Ranking minibinder variants against a thioesterase family protein

The target is a thioesterase family protein from Lachnospiraceae.

Target sequence: MDYKIFEQLDGPLYGRRDMEDGQNYMERIMRAAFLGGAKEGEERIYEKMQGTFAGCDFRGKALEMEFYVQEWELNPMLSMHGGLLTTAVDMTCGILVRFYKQSVSAATVHLSMDFLKPLRCGEAFTVRARINKQGRRIIFLTAEVVLADSGQTAATASGTFV

Starting binder sequence: MEEPLKLFTEEELEKIFAILQEVIDNYLGKAKTAEEFVDKAEMALIFNGFDFRDPKKRAGYALLYAYMASVYEEYKKEQQ

Here is the predicted structure of the unmutated complex.
Amino acid sequence: MDYKIFEQLDGPLYGRRDMEDGQNYMERIMRAAFLGGAKEGEERIYEKMQGTFAGCDFRGKALEMEFYVQEWELNPMLSMHGGLLTTAVDMTCGILVRFYKQSVSAATVHLSMDFLKPLRCGEAFTVRARINKQGRRIIFLTAEVVLADSGQTAATASGTFV
Amino acid sequence: MEEPLKLFTEEELEKIFAILQEVIDNYLGKAKTAEEFVDKAEMALIFNGFDFRDPKKRAGYALLYAYMASVYEEYKKEQQ
Repeated sequence: MDYKIFEQLDGPLYGRRDMEDGQNYMERIMRAAFLGGAKEGEERIYEKMQGTFAGCDFRGKALEMEFYVQEWELNPMLSMHGGLLTTAVDMTCGILVRFYKQSVSAATVHLSMDFLKPLRCGEAFTVRARINKQGRRIIFLTAEVVLADSGQTAATASGTFV
Repeated sequence: MEEPLKLFTEEELEKIFAILQEVIDNYLGKAKTAEEFVDKAEMALIFNGFDFRDPKKRAGYALLYAYMASVYEEYKKEQQ
């Protein structure tokens, strides 16, 4: 067994990760989730939505992601397309589920949205997702979309993931 | 140095190195520090079902961490 590897376990890069409290651990992983990672020209919806980590609660099983309404996301009435807002919610919930499930599979079974206020190009909004119950197979979540400037709720959601 | 990697099956190692290679290919030039680069690798492993904090495989993950940190440091030398 290589002794140097065990020295690294106690070092600032790895040893701290292993003994890190759950909140700091979750924040570090979540910040990494939205740092760029796609090859040039191979951006998928995850990268194109440009969500960033805004906060989390490890004990409360919650994740908050921040987004900005982009021009390509607009419907003909120049507000954010409801389907793409739903996509932002689905992505946030999926990341939260994958973190606690620690699995390649985190499939949406049900996602229901209530759209309460339009979002305009350039507006910042946050998606606040929370696991309400984690069963053996099924995970239940709620989420809300909050406008950053006013604090008003623009949408609410409930979801079921596996 | 290979002994800690025996904590993983051959199938697991194939998946792990494929994941890590993808992180190298897509993120090596974007990371500002070794810590940021390794954070991305850890996230990629966790989201693919490999728990970096699993105590049963601690030495194996430590070696993979050291490997990714060394990849970044070599890249940084080439950029200076």

All structures and outcomes here are computer predictions, with nothing measured in a lab.

Problem. Each step edits the template, the best binder so far, which is initially the starting design. How does F47Q affect binding?

Solution. Very unfavourably: predicted binding suffers greatly. In helix 2 of the binder, F47 rests against the target's I95, R98 and F99, whereas the glutamine variant cannot be placed reliably on the target. A polar amide probably makes a poor substitute for a ring on this largely nonpolar patch. The template keeps F47.

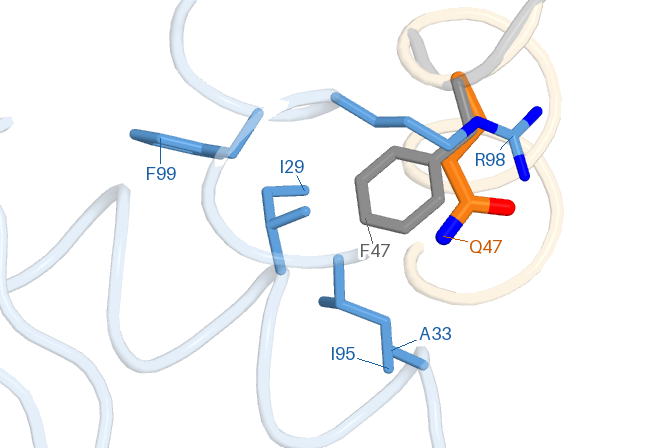
F47Q is overlaid on the template's pose, with the old side chain gray, the new one orange, and target residues including I95, R98 and F99 blue. Throughout, dashed lines are the polar contacts of just the one model drawn; a bond that most other predictions lack is treated as absent in the text.

Problem. If the I46H variant were built, would it beat the template at binding?

Solution. Most likely, yes, and by a wide predicted margin. The isoleucine, in helix 2, touches the target's Y25, I29 and Q102. Histidine keeps these neighbours, reaches target F99, and hydrogen bonds to both Y25 and the F99 backbone. Next door, binder F47 gains packing and a backbone hydrogen bond with target S103. The imidazole seems to fill the space while satisfying polar groups that isoleucine cannot. I46H is carried forward.

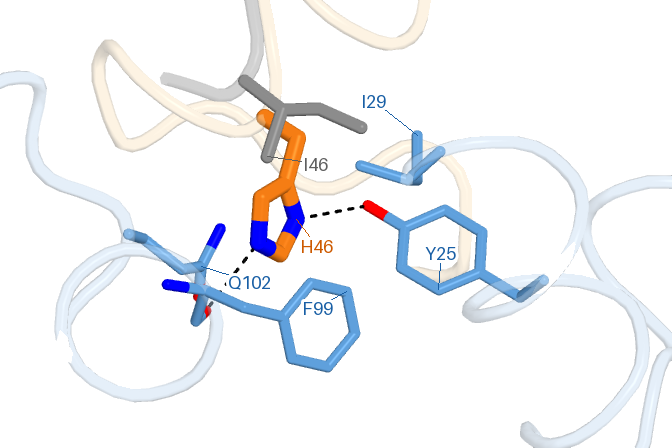
I46H is shown with target Y25, I29, F99 and Q102.

Problem. In the model, does E42F/E73D tighten or loosen the complex?

Solution. It loosens the modelled complex. Binder E42, in helix 2, forms salt bridges with target R17 and R28 and lies against Y25 and I29. Phenylalanine only grazes I29, the binder shifts, and its D39 also loses a salt bridge to target R17. Position 73, in helix 3, has no lasting target contact either way. Lost charge pairing is the likelier cause, though the edits are not separated. Neither is kept.

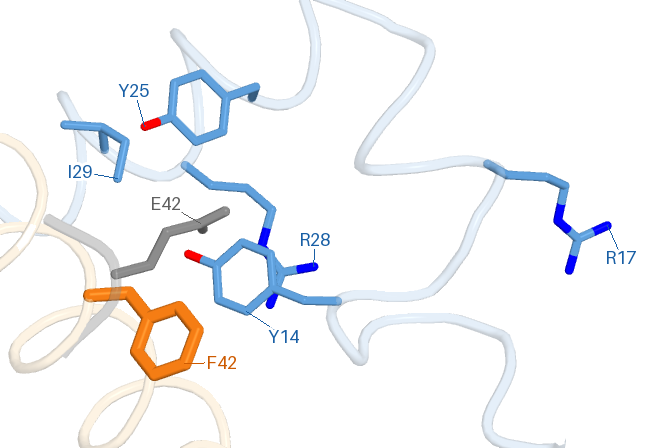
E42F is shown with target R17, Y25, R28 and I29.

Problem. What is the effect of F52P/L63M on binding?

Solution. Favourable: predicted binding improves. The binder's loop residue F52 lies against target R17, D18 and Y25, while proline just brushes Y25. At position 63 in helix 3, leucine and methionine alike hardly reach target L9. The contacts do not explain the gain. Proline may stiffen the loop, but neither edit can be credited alone. Both enter the template.

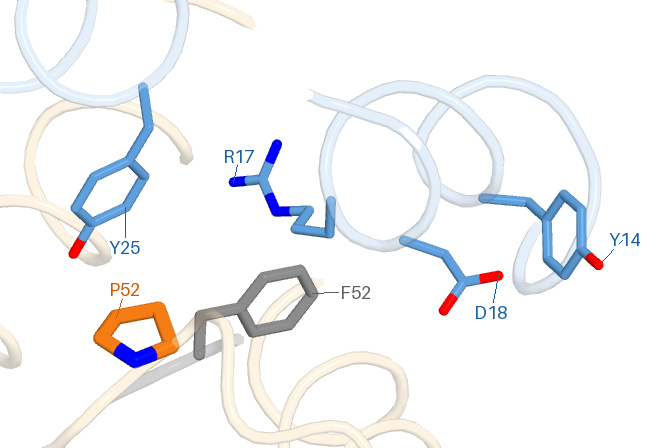
F52P is shown with target Y14, R17, D18 and Y25.

Problem. Would a D39A variant bind better than the template?

Solution. Probably not; the prediction has them about even. Alanine at this helix 2 position still touches target R28 but gives up the aspartate's salt bridge to it. That pairing appears dispensable, perhaps because binder E42 engages the same arginine. The template keeps D39.

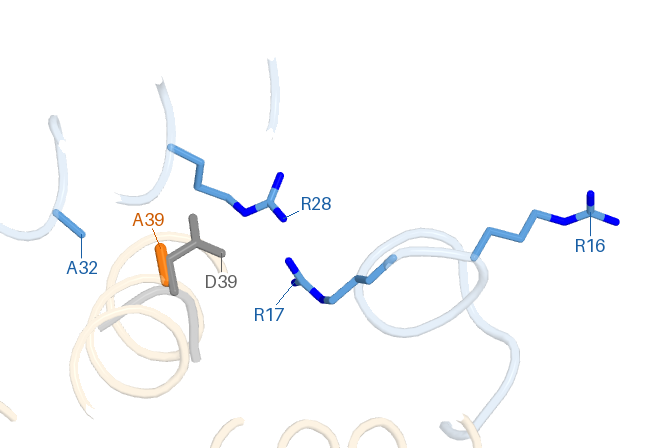
D39A is shown with target R16, R17, R28 and A32.

Problem. Does F47N make the modelled complex tighter or looser?

Solution. The model makes it far looser. Binder F47 now sits against target I29, R98 and F99, with a backbone hydrogen bond to V104. With asparagine, no dependable binding arrangement emerges. Like glutamine, it is smaller and more polar than phenylalanine, and presumably cannot cover the same surface. The edit is dropped.

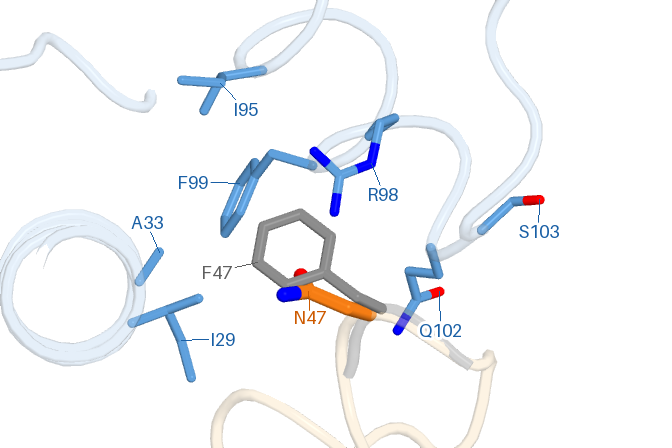
F47N is overlaid on the template's pose near target I29, R98 and F99.

Problem. How would you characterise the effect of V38E/E42I?

Solution. Unfavourable: computed binding suffers. Both edits lie in helix 2. Position 38 only skims target L13 before and after. Isoleucine at 42 makes nonpolar contact with target M19, Y25 and I29 but forfeits the salt bridges to R17 and R28. Binder R58 also trades its target partner D18 for E20. Hydrophobic contact seems not to repay the lost charge pairs, although V38E may share the blame. The template stands.

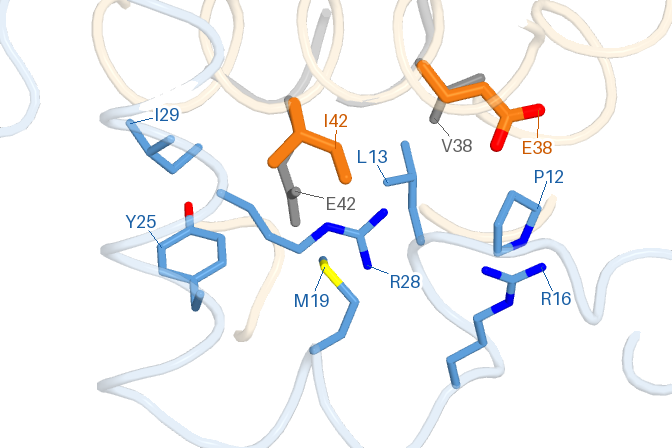
V38E/E42I is shown with target L13, M19, Y25, R28 and I29.

Problem. Assuming A31L were built, would it outdo the template?

Solution. Most likely, yes: it is predicted to bind better. Alanine, in the loop between helices 1 and 2, makes no consistent target contact. The longer leucine reaches target L35, while binder K30 and F47 gain contact with target G36 and S103, respectively. The two leucines plausibly bury extra nonpolar surface between them. A31L joins the template.

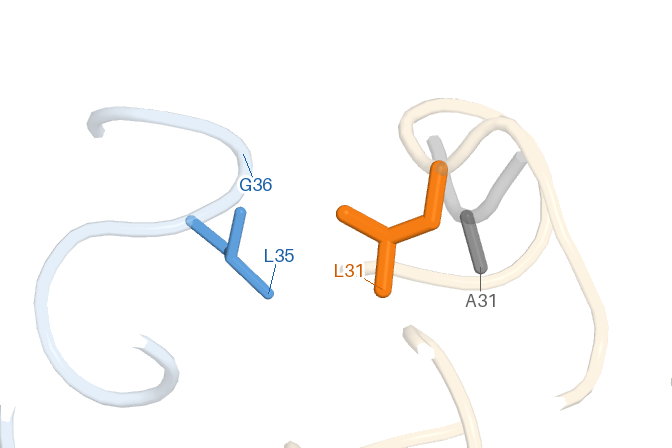
A31L is shown with target L35 and G36.

Problem. Does D51N tighten or loosen the computed complex?

Solution. Neither; it is essentially unchanged in the model. Aspartate and asparagine at this loop position both make only glancing contact with target Q102, so the charge appears to contribute little. The template retains D51.

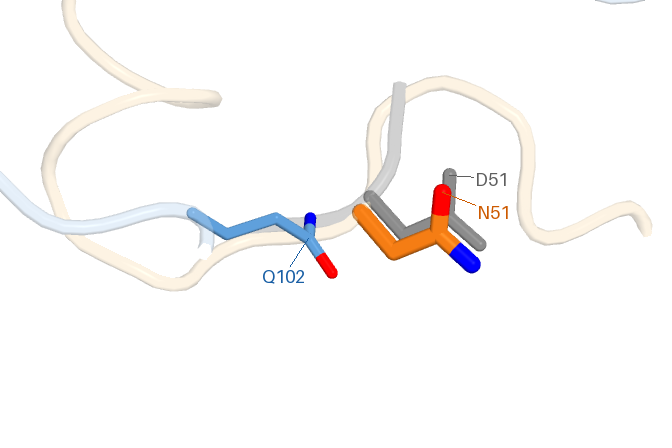
D51N is shown with target Q102.

Problem. What does H46I do to binding?

Solution. The effect is unfavourable, with weaker predicted binding. Restoring isoleucine preserves contact with target Y25 and I29, but removes both of the histidine's hydrogen bonds and its packing against F99 and Q102. Binder F47 also loses its backbone bond to target S103. This reversal supports the idea that the site rewards a ring able to hydrogen bond. H46 stays.

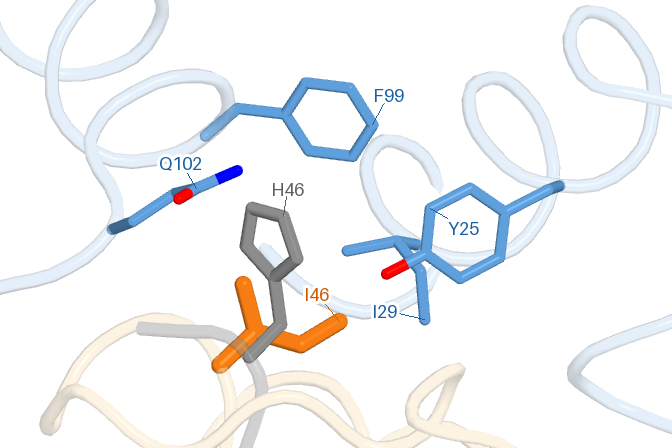
H46I is shown with target Y25, I29, F99 and Q102.

Problem. Would M63Y beat the template at binding the target?

Solution. Probably not; they are predicted to be roughly level. In the current template, this helix 3 methionine meets M1, Y3 and F6 at the target's N-terminal end. Tyrosine keeps M1 and F6 but misses Y3. The surface seems to accept either large side chain, and M63 is retained.

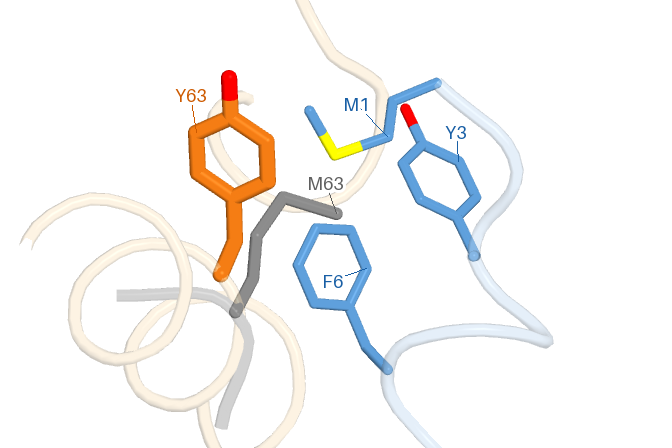
M63Y is shown with target M1, Y3 and F6.

Problem. In the model, is the complex tighter or looser with F50L?

Solution. Neither; modelled binding is about the same. This binder loop residue hydrogen bonds to target Q102 through its backbone, and leucine does likewise. A main-chain contact probably asks little of the side chain. The template keeps F50.

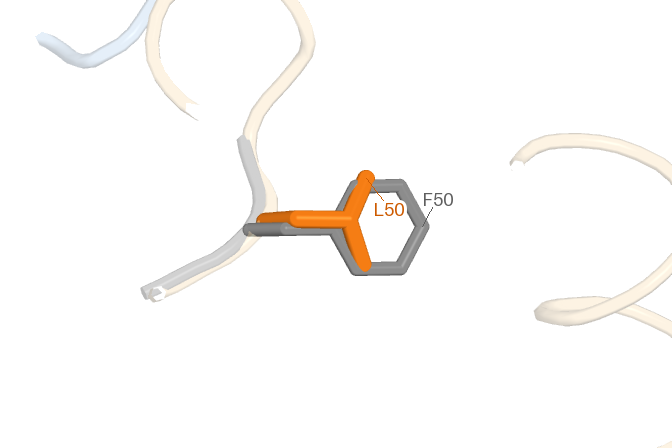
F50L is shown with no target residue near enough to draw.

Problem. How does binding respond to F47A/A69G?

Solution. Very unfavourably: predicted binding falls sharply. Binder F47 nestles among target I29, R98, F99 and S103, with backbone hydrogen bonds to S103 and V104. Binder A69, in helix 3, touches target Y14. The double variant has no trustworthy placement. Losing the ring is the likely cause, given the earlier edits at 47, but glycine may also destabilise helix 3. Both edits are discarded.

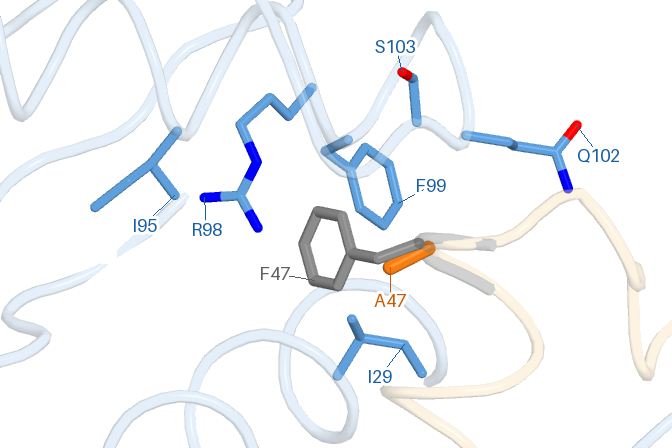
F47A is overlaid on the template's pose near target I29, R98, F99 and S103.

Problem. If P52M were made, would it surpass the template?

Solution. Probably not; their expected binding is similar. Proline and methionine both lean on target Y25 from the binder's loop, and the longer chain finds no further partner. Since a flexible residue does as well, proline's rigidity does not seem essential. P52 remains.

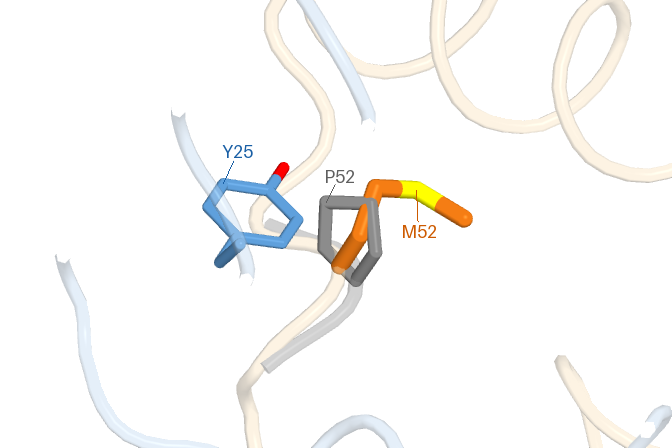
P52M is shown with target Y25.

Problem. Does R53Q tighten or loosen the predicted complex?

Solution. Neither; the prediction is much the same. Glutamine in this loop keeps contact with target Y25 but loses the arginine's hydrogen bond to the backbone of target E20. Elsewhere, binder E35 gains a salt bridge with target R16. The lost bond may be minor or offset. The template keeps R53.

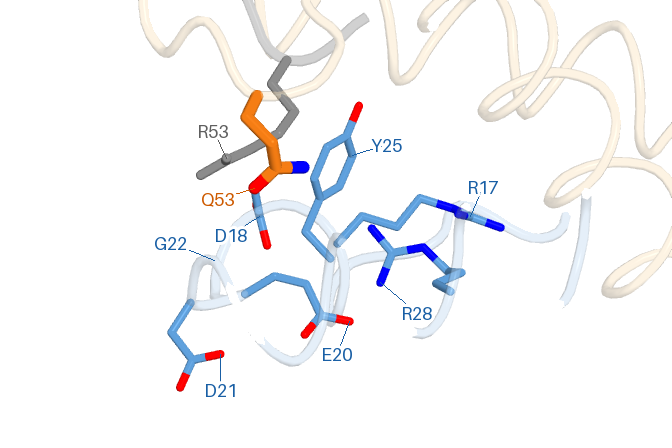
R53Q is shown with target residues including E20 and Y25.

Problem. What effect does E42H have on binding?

Solution. An unfavourable one: predicted binding weakens. The glutamate pairs with target R17 and R28 and lies along Y25 and I29, whereas histidine contacts only target M19. Binder D39 picks up a salt bridge to target R28, evidently without making up the loss. This single edit isolates position 42 and, in line with the phenylalanine and isoleucine variants, suggests that negative charge matters there. E42 stays.

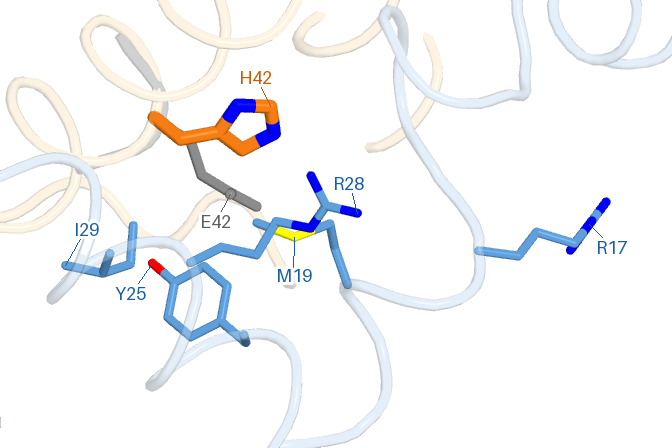
E42H is shown with target R17, M19, Y25, R28 and I29.

Problem. Would an N26A/F47H variant bind better than the template?

Solution. Probably not; it is predicted to fall far short. Binder N26, in helix 1, touches target K39, and binder F47 occupies the patch around target I29, R98 and F99. With both replaced, the binder's position becomes uncertain. Histidine offers a ring, but probably one too small and polar for this site, although a contribution from N26A cannot be excluded. Neither edit is kept.

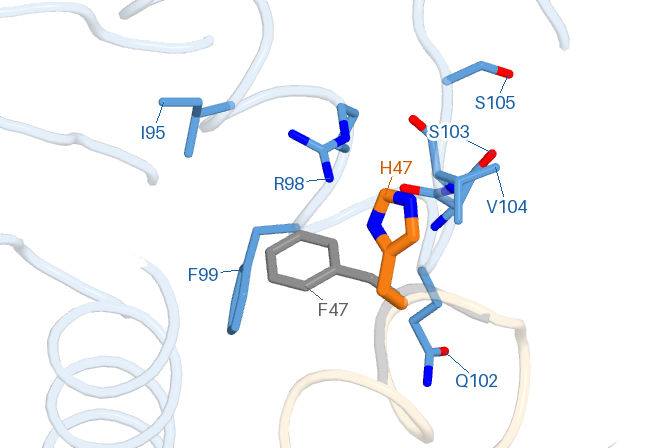
F47H is overlaid on the template's pose near target R98, F99, S103 and V104.

The best design in the series carries A31L/I46H/F52P/L63M and ranks far above the start in predicted binding, with a confidently modelled interface.

Final binder sequence: MEEPLKLFTEEELEKIFAILQEVIDNYLGKLKTAEEFVDKAEMALHFNGFDPRDPKKRAGYAMLYAYMASVYEEYKKEQQ

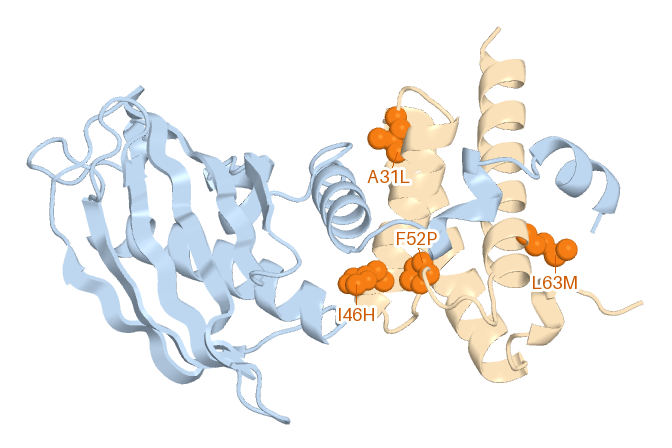
The final complex is shown with the target pale blue, the binder pale orange, and side chains that differ from the start as orange spheres.

The predictions favour a binder anchored by three positions in helix 2. They call for phenylalanine at 47 against target I29, R98 and F99, histidine at 46 to hydrogen bond with target Y25 and the F99 backbone, and glutamate at 42 to pair with target R17 and R28. They also favour leucine at binder position 31, which reaches target L35, and the combination of P52 and M63, whose separate contributions are unresolved.

There is more freedom at binder positions 39, 50, 51, 52, 53 and 63, where each accepts a substitution with little predicted change. What the predictions advise against is a small or polar residue at 47, a return to isoleucine at 46, and any exchange of the negative charge at 42 for hydrophobic or aromatic bulk.